Shaping a nanobody against a Geobacter STAS/SEC14 domain protein

The starting design is a 123-residue nanobody that meets its target mainly through CDR2 and CDR3. That target is a STAS/SEC14 domain-containing protein from Geobacter sp. FeAm09, possibly just one domain of it.

Target sequence: MTILPHVHDTRSLTVFTAKGELTFDGQMAALRDFYNGTPTADVIWDLRMTSGNRISVVELRKIVVFIKQYADRRPPGRTALVSADNLDFGWGRVVEMYAEIENLPWHIRTFSSMSEATRWING

Starting nanobody: QVQLQESGGGLVQAGGSLRLSCTASGRTSDLGAMGWFRQAPGKEREFVATVILLFGRTDYADSVKGRFTISRDNAKNTVYLQMNSLKPEDTAVYYCAASNNFFLTKEEYVDYWGQGTQVTVSS

A model of the two together, with the target as the first chain:
């Protein structure tokens, strides 16, 4: 599993590009790098090249605990997930619903294209 | 450990209906998904339907969409497969499947299998 960050410019956008299977260790490594650096207000996760997801229910709970611990380091903003998968079923929908259940403070939405996600981030 | 017990299989004429049940026992609190696979004689086991237990989101194989419905009763740790408009090609051993992950559309993500229940659709 590969997650590669791109910081678009100095104005507050990080783009993560994921390839292969999503894993707990890979997701945590990307999140640690993001929050230990200079977190941007806006984030795009480009998941279109992923081939699967190995993150369990227990592991997602651990990810949420980590994010809540470091939430104040990130300026207010938006998180977009871009997926080639069924928007009603895939990982983006799971993340959106879990964030709602956990009352996470970020605006999270899932899109089928980078252009839609970028428009939403900028609009 | 999680154990899965199927019931509800049998013999039915084409055009008929059957309802399968699968009850999970053991360490069920961390299950993310349950679903059904099937294996016809001489064929590989194939995905039929899945439900994400926490959210109730479902997905289906194209061959059963509109005819089969998966549902859940989380209080009973049970999922159901309502099979309507049955065809002879639906004849197979139906296996309940469960995962600690959220996505159960591929056999490689199955953590627990039931023993299977035979469904036979006569013409």

Numbering runs sequentially along each chain, without an antibody scheme. Every structure and binding effect here is a computed prediction, however believable, and none has been measured.

The nanobody's CDR2 lies along the target helix carrying F89, V94, M97 and Y98. From CDR3, F102 and F103 reach the target's W91 and V94, while N100 forms a backbone hydrogen bond with target V57. In CDR1, D30 pairs with the target's R61.

All swaps are in the nanobody. Each variant is built on and compared with the reference, the best design so far.

1. D30R with I52L is predicted to diminish binding sharply. In CDR1, R30 still lies against the target's V58, but the salt bridge D30 made with target R61 is gone, and a positive side chain seems a poor neighbor for that arginine. In CDR2, L52 meets target F89 just as isoleucine did. The charge reversal is the likelier culprit, though the pair cannot prove it.

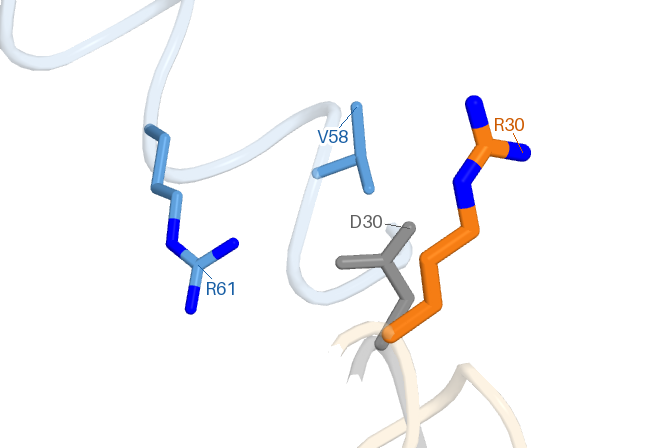
D30R beside target V58 and R61, with the old side chain in gray, the new one in orange and target residues in blue. Dashes in these pictures mark polar contacts in a single prediction; a bond that most other predictions lack is treated as absent in the text.

2. R57I and D59K, both in CDR2, are predicted to boost binding. The nanobody's R57 sat close to the target's R93, positive against positive. Isoleucine removes that pairing, keeps target M97 and adds target F89. K59 rests on F89 as aspartate did, and the nanobody's T105 now reaches it too. Relief of repulsion may contribute, but neither swap is isolated. Both enter the reference.

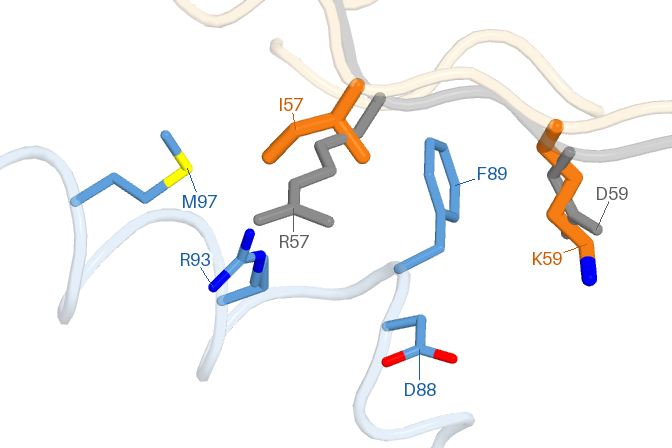
R57I and D59K with target D88, F89, R93 and M97.

3. Combining I52N with Y109H brings a large predicted drop in binding. N52 gives up isoleucine's hold on target F89 and only grazes target V94. In CDR3, H109 loses tyrosine's contact with target R54 and finds no lasting replacement. The nanobody's T50 and T105 also leave F89. Both new side chains are more polar, and the lost packing plausibly explains the result.

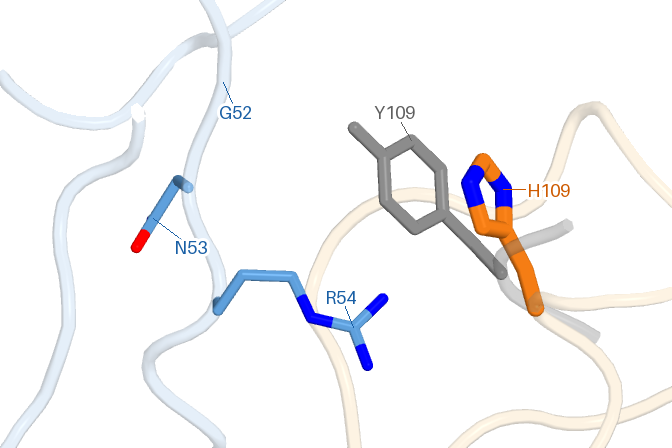
Y109H near target G52, N53 and R54.

4. F103H and Y109D, both in CDR3, are also predicted to diminish binding greatly. F103 spread across the target's N53, F89, G90, W91 and V94, whereas histidine keeps only N53, probably being too small and polar for that greasy surface. D109 makes no stable contact, even though its charge might have suited target R54.

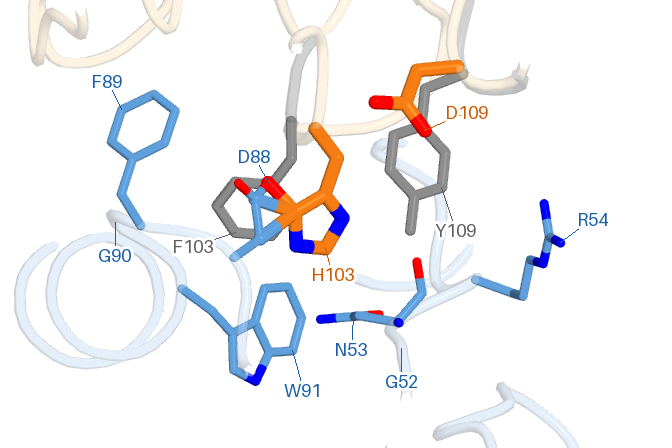
F103H and Y109D with target G52, N53, R54, F89 and W91.

5. With F55V and I57Y in CDR2, predicted binding gets a boost. F55 reached the target's V94, M97, Y98 and I101; the smaller valine sits further back along the helix, on G90, R93 and V94. Y57 exchanges target M97 for G90 and R93 while keeping F89. The loop resettles: the nanobody's T50 and I52 move from target F89 to L87, I52 adds G90, and K59 leaves F89. Glycine's missing side chain may let this combination lie close to the helix. Both swaps carry forward.

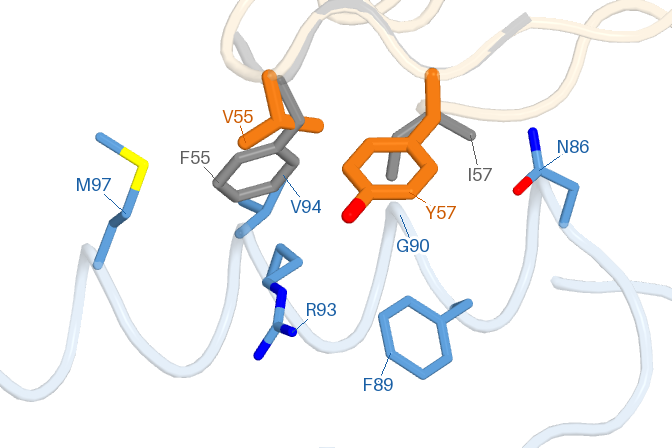
F55V and I57Y with target F89, G90, R93, V94 and M97, the old nanobody laid onto the new pose.

6. F102I alone is predicted to diminish binding. This CDR3 phenylalanine spans the target's V57, L60, W91 and V94, linking the faces of two helices. Isoleucine retains only W91. Being hydrophobic is evidently not enough, and the ring's size and flat shape probably matter.

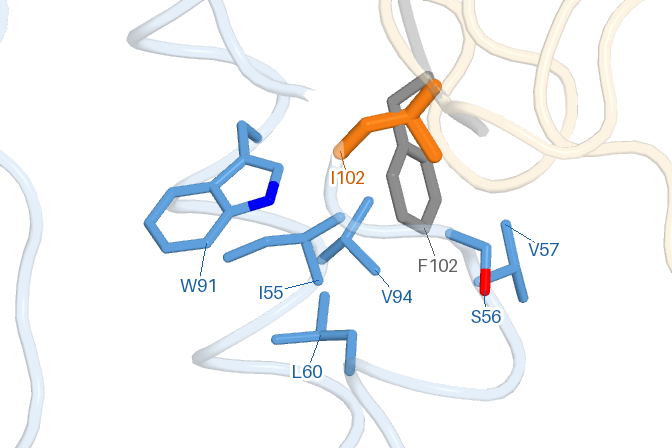
F102I among target V57, L60, W91 and V94.

7. Y57L, back in CDR2, diminishes predicted binding. Leucine keeps the target's R93 but lets go of F89 and G90. The nanobody's T50 and I52 also slip off target L87, and V55 trades target G90 for M97. The tyrosine ring appears both to cover the helix and to hold its neighbors in position.

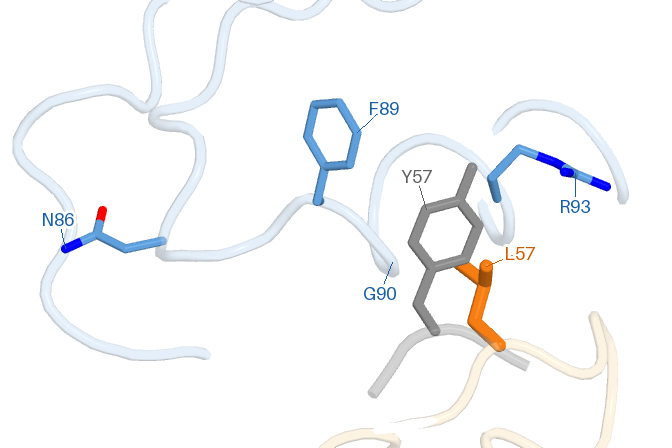
Y57L beside target F89, G90 and R93.

8. The CDR2 pair L54E and Y57R is predicted to diminish binding. Glutamate gains a hydrogen bond to the target's Y98 and keeps M97, but loses leucine's contact with V94. R57 stays on target F89, leaves G90 and again puts a positive charge by target R93. The new hydrogen bond apparently cannot offset the repulsion and lost packing.

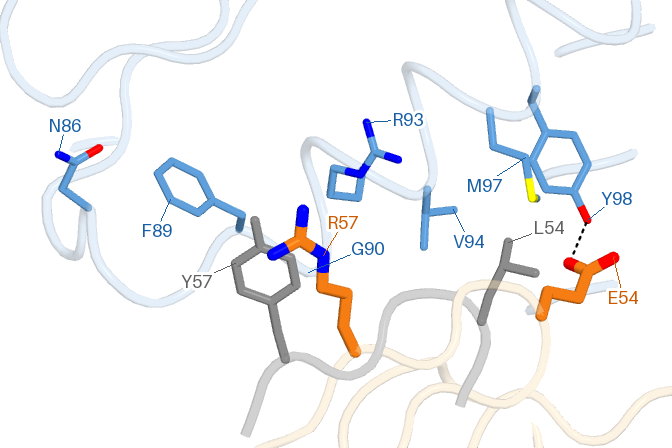
L54E and Y57R with target F89, R93, V94, M97 and Y98.

9. Predicted binding is diminished when L54I joins F102T. In CDR2, leucine touched the target's V94, M97 and Y98, while isoleucine, branching nearer the backbone, reaches only M97. In CDR3, the small, polar threonine holds on to target W91 alone. Either retreat could account for the loss.

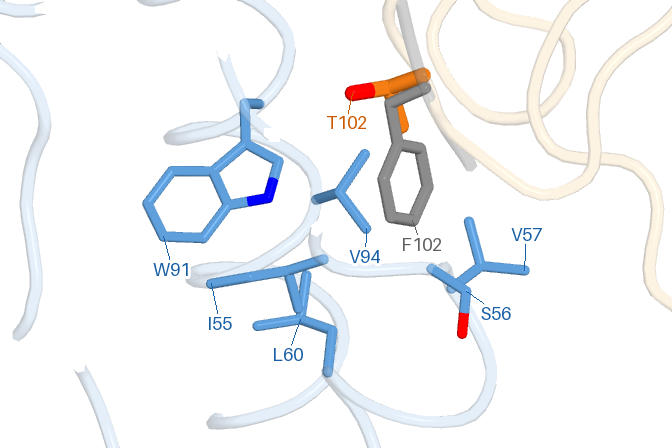
F102T with target V57, L60, W91 and V94.

10. I52V shortens a CDR2 side chain by one carbon and is predicted to diminish binding. Isoleucine sits firmly against the target's L87 and G90; valine merely brushes L87 and V94. With no other swap involved, this suggests that the extra reach matters.

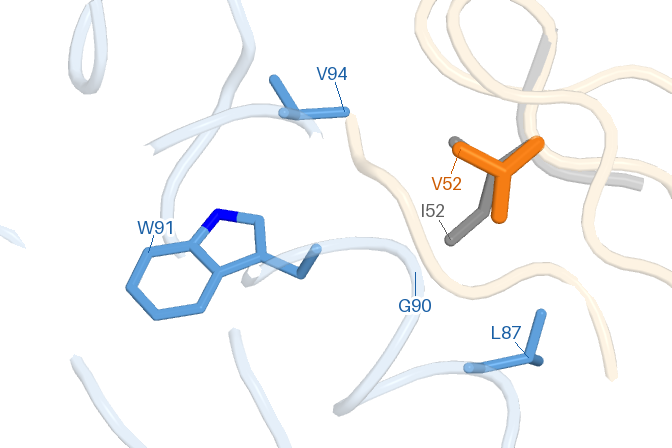
I52V near target L87, G90 and V94.

11. I52V together with F102V also diminishes binding in the prediction. V52 leaves the target's L87 and G90 for V94. V102 loses V94 but keeps target V57, L60 and W91, adds target I55 and S56, and forms a backbone hydrogen bond with that I55. Meanwhile the nanobody's V55 gains target M97, Y98 and I101, its L54 leaves V94 and M97, and its T50 leaves L87. The new contacts do not rescue the design, and since I52V is unfavorable alone, the effect of F102V stays unclear.

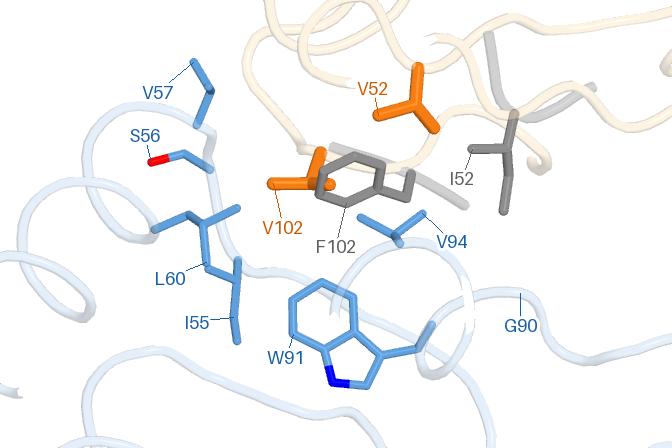
F102V and I52V with target I55, S56, V57, L60, W91 and V94.

12. L31Y in CDR1 plus T58L in CDR2 is predicted to diminish binding. Position 31 only skims the target's V57 with either side chain, and position 58 keeps its backbone hydrogen bond to target N86. The nanobody's D30 does come away from target V58, but otherwise the contacts offer little explanation.

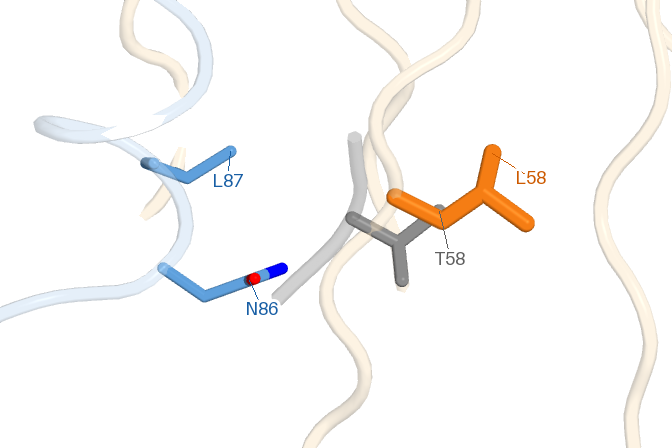
T58L beside target N86 and L87.

13. For N101L in CDR3, the prediction is a boost in binding. Asparagine touched the target's S56; leucine keeps that and extends to target R54, while the nanobody's F103 gains target G52. Although this target loop is polar, the carbon stem of an arginine can make a good partner for leucine, which may explain the gain. This variant becomes the reference.

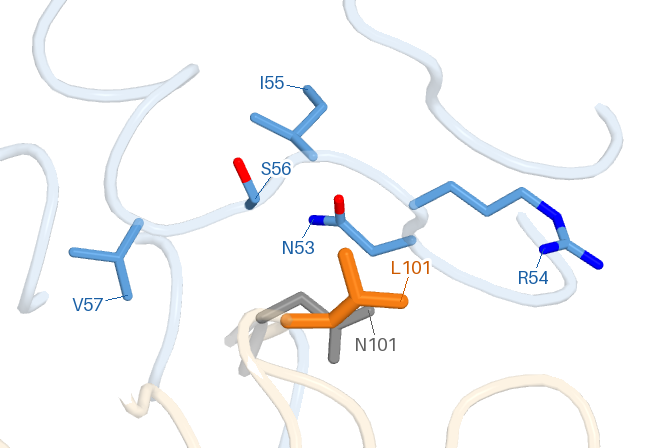
N101L along target N53, R54, I55, S56 and V57.

14. K59G in CDR2 leaves predicted binding essentially unchanged. In the reference, lysine forms a salt bridge with the target's D85 and leans on L87; glycine loses the bridge and hardly reaches L87. Those contacts seem to add little overall, perhaps because water competes for the charges. The reference keeps K59.

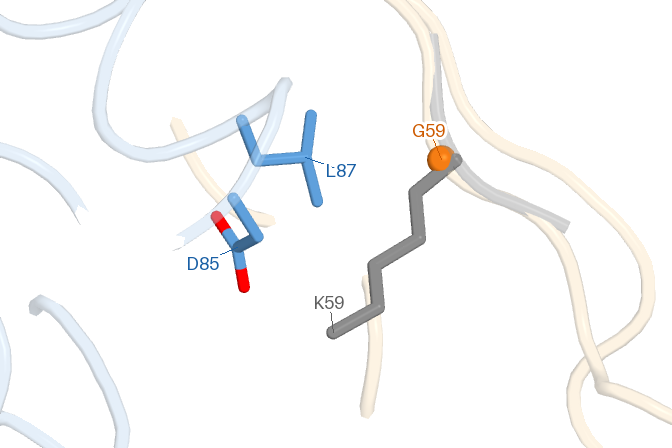
K59G near target D85 and L87.

15. N100T and F102P in CDR3 are predicted to diminish binding severely. T100 preserves the backbone hydrogen bond to the target's V57. Proline keeps target V57 and W91 but loses L60 and V94. CDR2 shifts too: T50 and I52 leave target L87 and V55 leaves G90, while L54 picks up target V57 and Y98, and V55 finds M97. Proline may both underfill the site and constrain the loop.

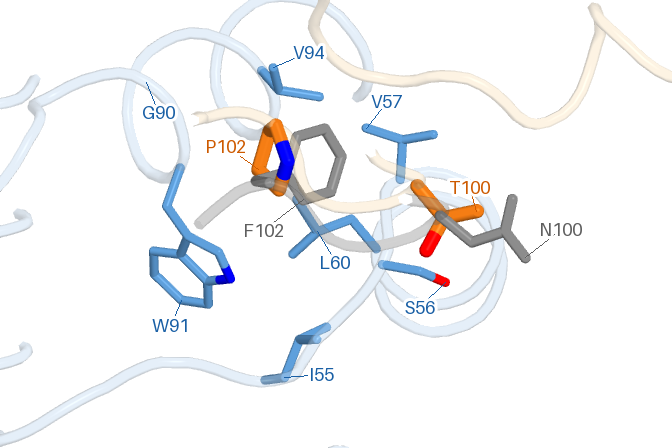
F102P and N100T with target V57, L60, W91 and V94.

16. Pairing G32A in CDR1 with F102P gives a steep fall in predicted binding. Alanine, like glycine, scarcely meets the target's V57. P102 touches only target N53 and W91. The nanobody also loses N100's backbone bond to V57 and K106's salt bridge to target E21. Two large losses sharing F102P make proline the main suspect, though it is never tried alone.

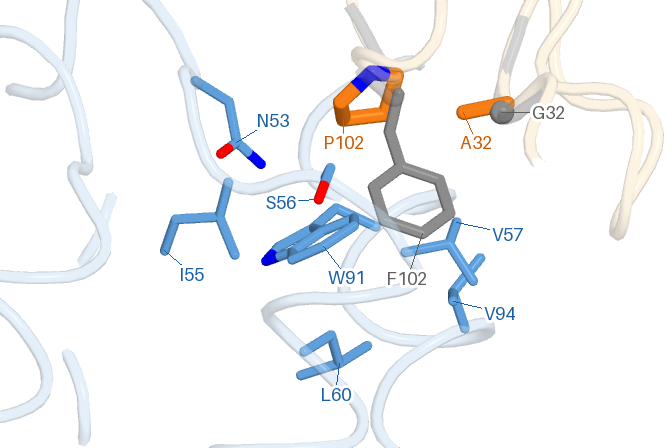
F102P and G32A with target N53, V57, L60, W91 and V94.

17. G32R is predicted to diminish binding. Arginine makes firmer contact with the target's V57 than glycine did, but brings its charge close to target R61. The nanobody also loses D30's contact with target V58, Y57's hydrogen bond to R93 and N100's backbone bond to V57. Bulk and repulsion probably combine to disturb the fit.

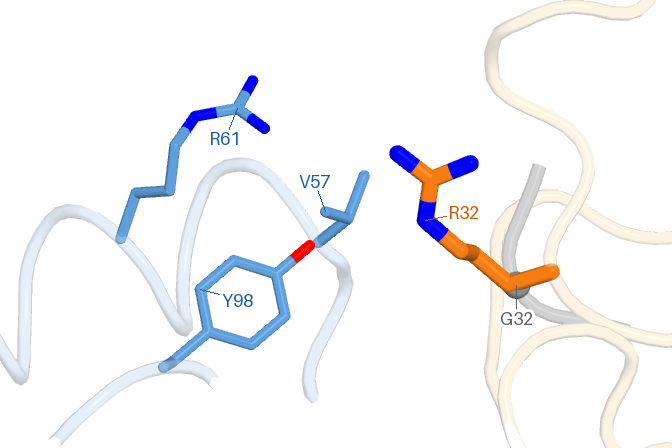
G32R beside target V57, R61 and Y98.

The best design overall is variant 13, which differs from the start by F55V, R57Y, D59K and N101L. It is predicted to bind far better than the starting nanobody, with a confidently modelled interface.

Final nanobody: QVQLQESGGGLVQAGGSLRLSCTASGRTSDLGAMGWFRQAPGKEREFVATVILLVGYTKYADSVKGRFTISRDNAKNTVYLQMNSLKPEDTAVYYCAASNLFFLTKEEYVDYWGQGTQVTVSS

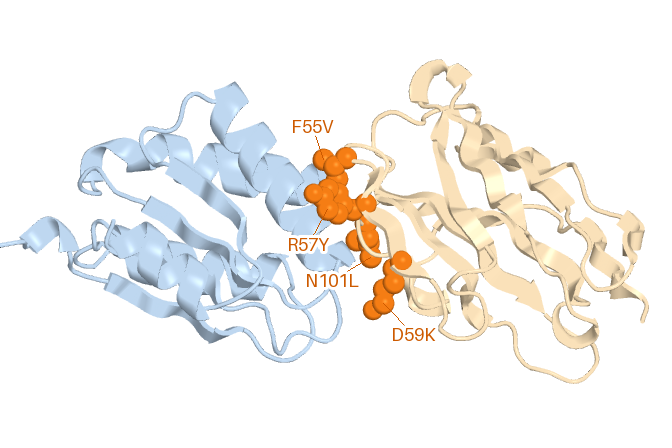
The final complex, with the target in pale blue, the nanobody in pale orange and side chains that differ from the start as orange spheres.

What does this target want from a binder? The predictions favor well-fitted hydrophobic side chains on its helices. In CDR3, that means phenylalanine at 102, spanning target V57, L60, W91 and V94, and probably phenylalanine at 103, also against W91. Leucine at 101 suits the target loop at R54 and S56. In CDR2, they favor isoleucine at 52 against target L87 and G90, and tyrosine at 57 across F89, G90 and R93. Valine at 55 and leucine at 54 accompany these, though neither is tested alone.

Polar contacts surround this core. The best design has backbone hydrogen bonds from 58 and 100 to target N86 and V57, and Y109 bonding to target E21 while lying against R54. The salt bridge from K59 to target D85 appears dispensable.

The predictions argue against positive charges near the target's R61 and R93, against shortening 52, against smaller side chains at 102, especially proline, and, less certainly, against replacing the aromatics at 103 and 109 with smaller polar residues.